A minibinder against a SocA-like Panacea domain

An arginine on one of the target's helices stood out at this site, its long side chain offering both a surface to pack against and a charge to pair with. The target was the antitoxin SocA-like Panacea domain-containing protein from Hyphomicrobiales, and the binder was a 63-residue helical miniprotein. All structures here were computed, and every verdict on binding came from them rather than from measurement.

Target sequence: MPRHSPSSIANEFLKRRGSSEYPSQMYIQKLVAIANGWNLAINGEPLVNAAPQAWKNGPVFRQIWDFIKEGGHKGPSCEIADPVTGQIAIAHISGSEQDIIDHVWKKYRNYTPQQLSNLTHQANSPWAYAYFEKGRNAEIDTERTRQYYIKLALAGRSNLAEEQSLSAAGRINAA

Starting binder: MSDEEEADFPGKAIVNAIKLVLKKKGKNYKFSKEEMETLKKALGYSEKQVNEFIDEIYKEYLA

That arginine was R157. The binder's first helix met it with D8, P10 and I14, and laid F9 against target W38, I42, I100 and H103. Its second helix rested on target L154 and S158. Each mutant was made from the best design so far and compared with it.

The first mutation was T38->N, in the binder's second helix, where threonine packed on target L154. With it introduced, predicted binding stayed about the same, and the starting design was kept. The asparagine only grazed target L154 and S158, and binder I14 slipped off target R157, so these contacts apparently mattered little.

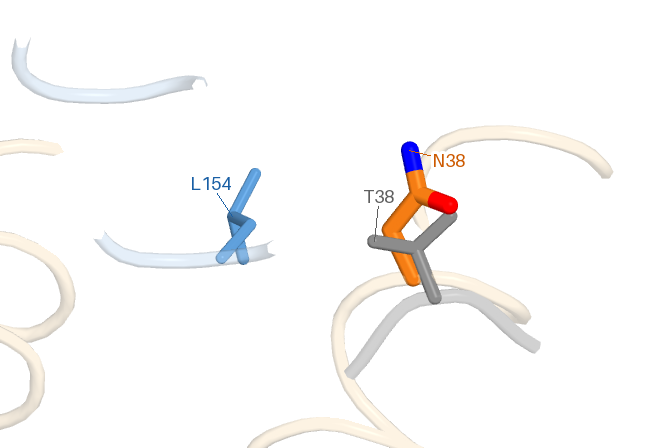
T38->N beside target L154, with the old side chain in gray, the new one in orange and the target in blue. Each close-up shows one of several predicted models, with close polar atoms joined by dashes; some don't hold up in repeat predictions, and the text doesn't count them.

I14->V shortened a first-helix residue that lay on target L154 and R157. It seemed unfavorable to predicted binding. The mutant could not be placed reliably, but valine, one carbon smaller, probably left a gap against the target helix.

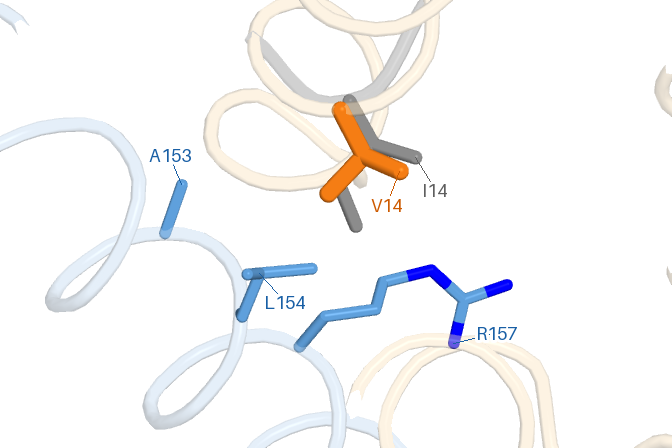
I14->V with target A153, L154 and R157.

In A17->E + Q49->M, the alanine had packed on target I150, while the third-helix glutamine had no lasting contact. The modelled complex was likely far looser, with no dependable pose. A carboxylate pressed against isoleucine was the natural suspect, though the mutations were not separated.

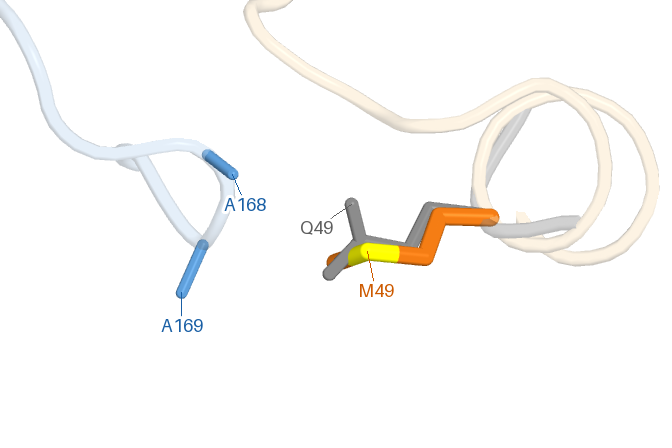
Q49->M, laid onto the earlier pose, near target A168 and A169.

F9->R replaced the ring that sat among target W38, I42, I100 and H103. With arginine there, binding was predicted to weaken greatly. No convincing complex emerged, presumably because a flexible, charged side chain suited this largely hydrophobic pocket poorly.

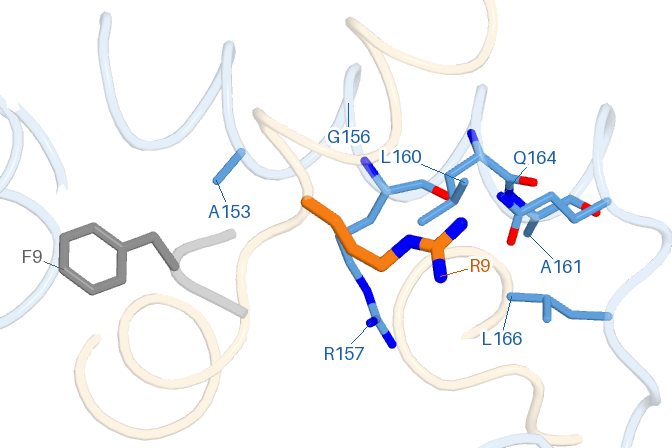
F9->R, laid onto the earlier pose, near target A153, R157 and L160.

F9->Y added just a hydroxyl to the same ring. It appeared unfavorable in the prediction, though less so than arginine. The pose was again uncertain; the pocket may have lacked room or a hydrogen-bond partner for the hydroxyl.

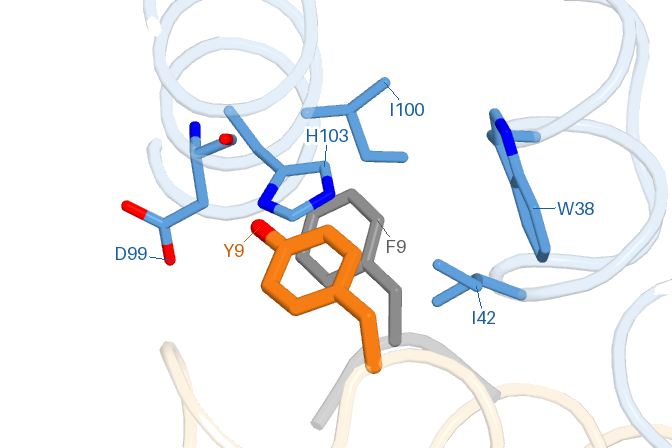
F9->Y, laid onto the earlier pose, with target W38, I42, D99, I100 and H103.

P10->Q + A13->L altered a proline lying on target A153 and R157 and an alanine lying on target A41. The complex was expected to be looser, and its geometry was unresolved. Leucine may have crowded a close approach, or glutamine may have been too polar.

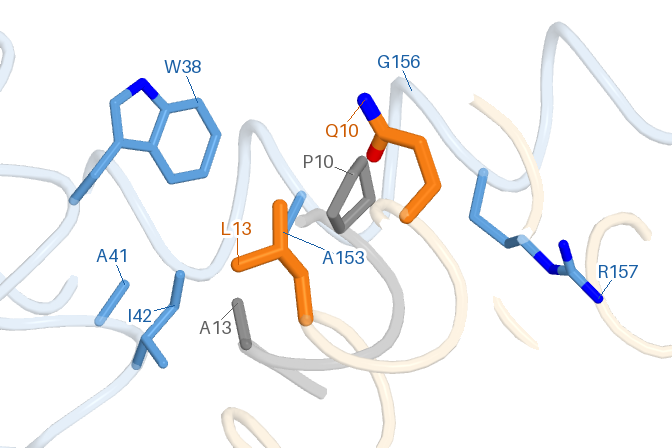
P10->Q + A13->L with target W38, A41, A153 and R157.

G11->L + L20->D changed first-helix residues that only brushed target R157 and R146, respectively. With both in place, predicted binding improved, and this became the best design so far. D20 formed a salt bridge with target R146, while L11 found no steady partner. Binder K24 now lay near the like charge of R146, and binder D8 stopped packing on target R157. The salt bridge was a plausible cause, but replacing glycine could also have steadied the helix.

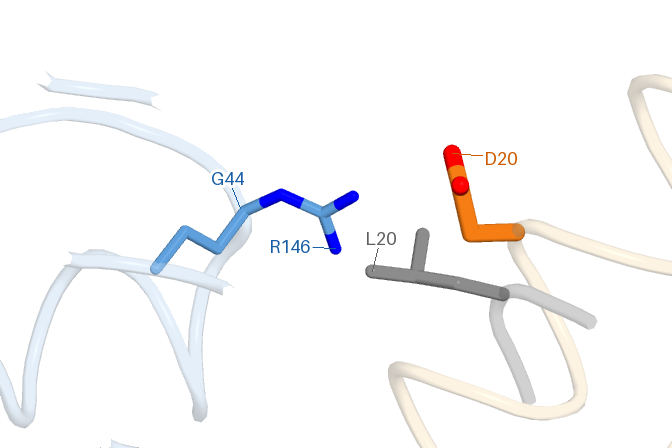
L20->D with target G44 and R146.

F9->Y + N16->E combined the pocket ring, now also touching target D99, with an asparagine that hydrogen-bonded to the backbone of target A41 and packed on target I42. The pair seemed strongly unfavorable to computed binding, and no trustworthy pose remained. Tyrosine had already fared poorly alone, and glutamate could not donate a hydrogen bond as the amide probably had.

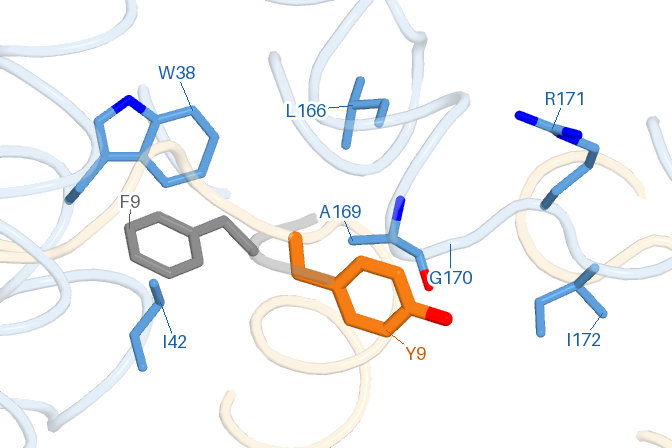
F9->Y, laid onto the earlier pose, near target W38, I42 and L166.

F9->V + T38->V + A42->W changed the pocket ring and two second-helix residues resting on target L154. The predicted complex was likely much looser and had no settled arrangement. Valine may have underfilled the pocket, and tryptophan may have pushed the helices apart.

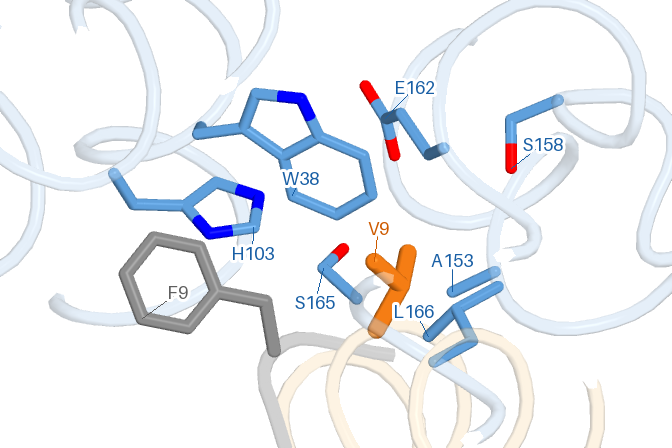
F9->V, laid onto the earlier pose, near target W38, H103 and A153.

P10->V replaced the first-helix proline, which by then packed only on target A153. With it introduced, predicted binding improved greatly, making this the best design so far. V10 reached target W38 and R157 as well as A153, and binder M1 settled onto target H103, K106 and K107. Valine probably filled this hydrophobic spot better, and restoring a backbone NH may have let the start of the helix lie closer.

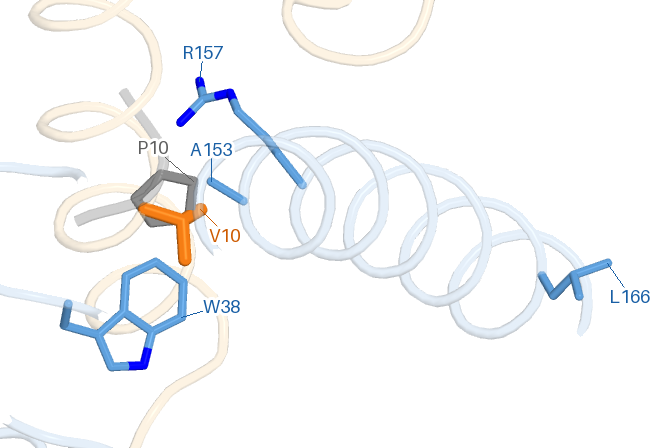
P10->V with target W38, A153, R157 and L166.

E6->A + L11->Y came next. Binder E6 had hydrogen-bonded to target H103, paired with K107 and packed on L160, while binder L11 now lay on target R157. The combination seemed highly unfavorable to modelled binding, leaving no credible pose. Alanine could keep neither polar interaction, though the bulkier tyrosine may have contributed.

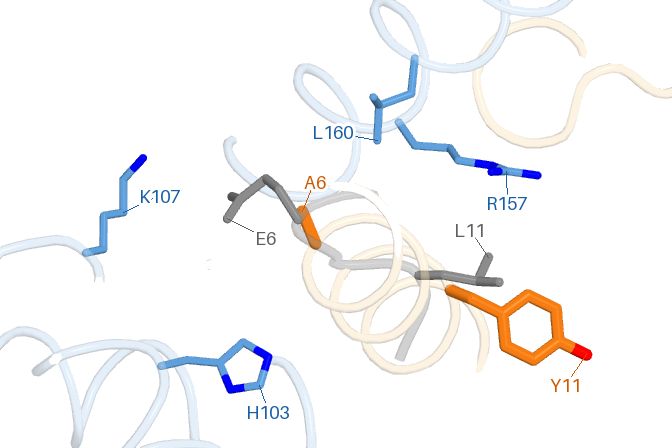
E6->A + L11->Y with target H103, K107, R157 and L160.

F9->I + K41->Y changed the pocket ring and a second-helix lysine lying on target S158. The complex was predicted to be far looser, with its orientation undetermined. Isoleucine kept the hydrophobicity but lost the flat ring, hinting that shape mattered, although the tyrosine's part was unknown.

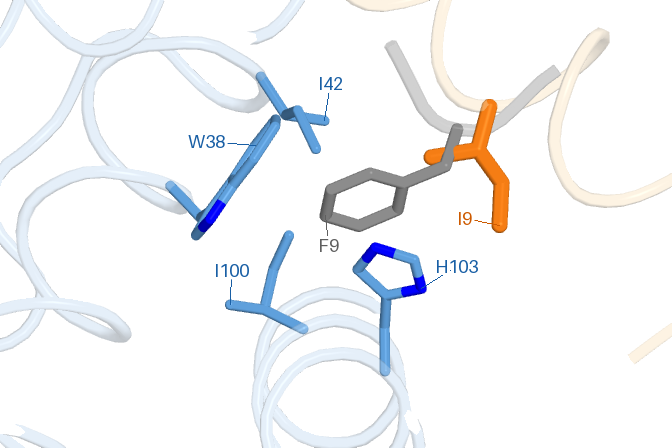
F9->I with target W38, I42, I100 and H103.

In D3->Y + A13->E + D20->N, binder D3 had rested on target L160 near the like-charged E163, A13 on target A41, and D20 had paired with target R146. With these mutations, expected binding weakened sharply and no firm pose was found. Burying a charge at position 13 and neutralizing the salt bridge could each have been costly.

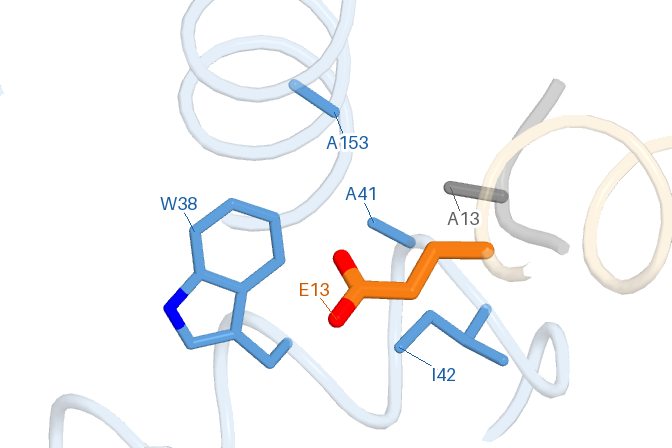
A13->E with target W38, A41, I42 and A153.

N28->D + E52->K + E60->K involved a loop residue and two third-helix residues, none in steady contact with the target. The set seemed favorable to predicted binding and became the best design so far. The new side chains made no lasting contact either, so the interface did not explain the gain. An effect on the binder's fold or net charge was possible.

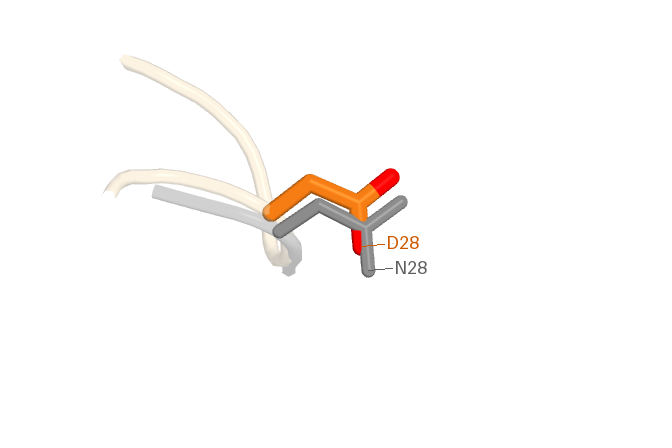
N28->D, with no target residue close enough to draw.

M1->A + E6->K + L11->F altered the methionine on target H103, K106 and K107, the glutamate paired with target K107, and the leucine on target R157. The computed complex was likely far looser and could not be positioned reliably. Lysine facing lysine probably turned attraction into repulsion, while alanine gave up most of the methionine's reach.

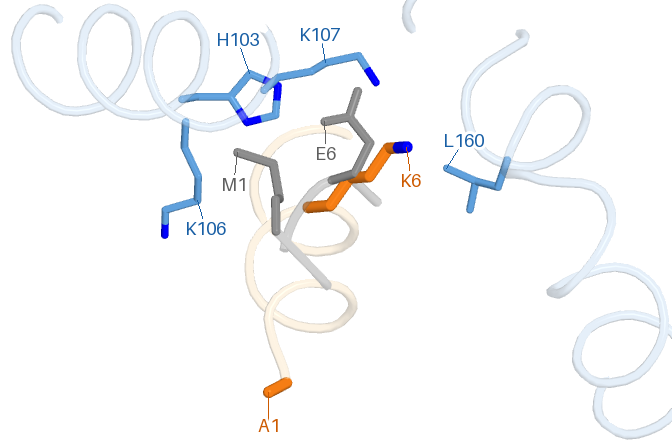
M1->A + E6->K with target H103, K106, K107 and L160.

M1->L + F9->I + A42->L changed that methionine, the pocket ring, and an alanine that packed on target L154 while its backbone hydrogen-bonded to target R157 and S158. With all three, binding was predicted to weaken greatly, and the pose was indeterminate. Losing the ring was again suspect, as was added bulk where the backbone came so close.

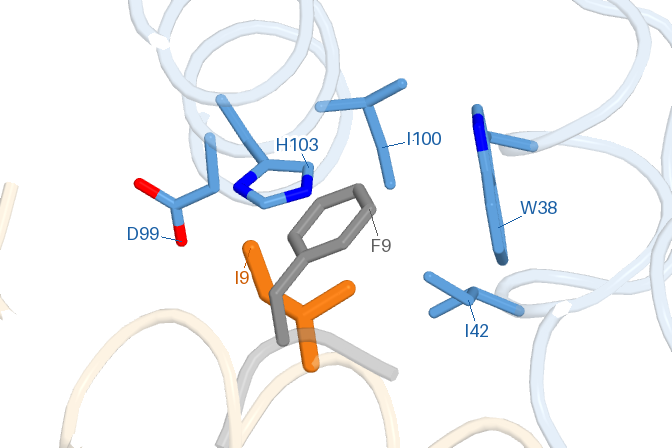
F9->I with target W38, I42, D99, I100 and H103.

V10->P + N16->S + L43->P replaced the valine on target W38, A153 and R157, the asparagine bonded to target A41, and a leucine just grazing target R157. This seemed very unfavorable to predicted binding, with no clear docking. It reversed the earlier gain at position 10, serine may have fallen short of A41, and the other proline may have distorted the second helix.

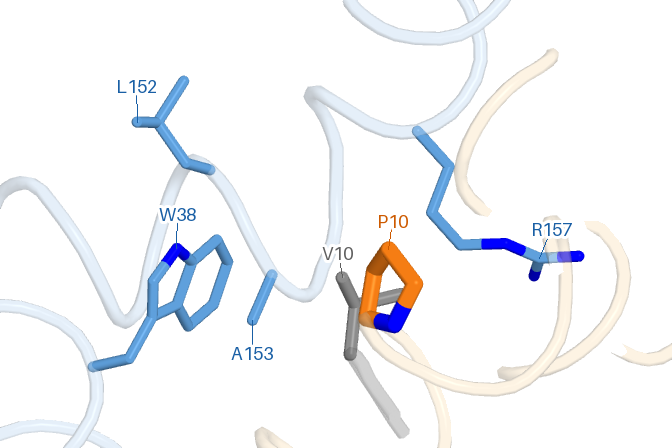
V10->P with target W38, L152, A153 and R157.

In E5->R + A7->V, the glutamate had formed a salt bridge with target K106, and the alanine's backbone had hydrogen-bonded to target R157. The modelled complex was likely far looser and its pose unreliable. Arginine may have repelled the lysine, and valine may have crowded R157.

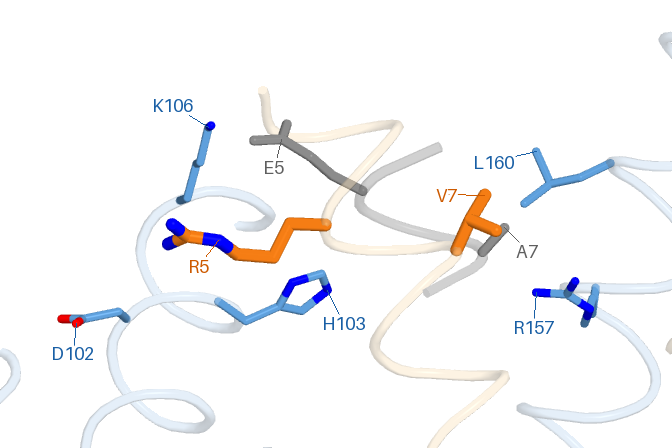
E5->R + A7->V, laid onto the earlier pose, with target H103, K106, R157 and L160.

The best design overall carried P10->V + G11->L + L20->D + N28->D + E52->K + E60->K. It was predicted to bind far better than the start, with a confidently modelled interface.

Final binder: MSDEEEADFVLKAIVNAIKDVLKKKGKDYKFSKEEMETLKKALGYSEKQVNKFIDEIYKKYLA

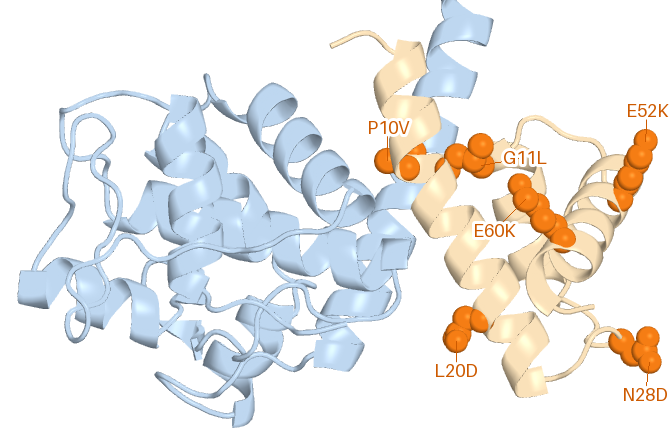
The final complex, with the target in pale blue, the binder in pale orange and the mutated side chains as orange spheres.

The predictions favored a helix with a well-fitted hydrophobic face. On single mutations, that meant phenylalanine at binder position 9 for the pocket of target W38, I42, I100 and H103, valine over proline at 10 against target W38, A153 and R157, and isoleucine over valine at 14 against target L154 and R157. Position 38 tolerated asparagine.

Less certainly, since these mutations came in groups, the models favored alanine at binder positions 7, 13, 17 and 42, methionine at 1, leucine at 11, asparagine at 16 for the backbone of target A41, and acids at 5, 6 and 20 facing target K106, K107 and R146. They argued against replacing the pocket phenylalanine, putting charge or bulk where the helices met closely, and pointing basic side chains at the target's lysines.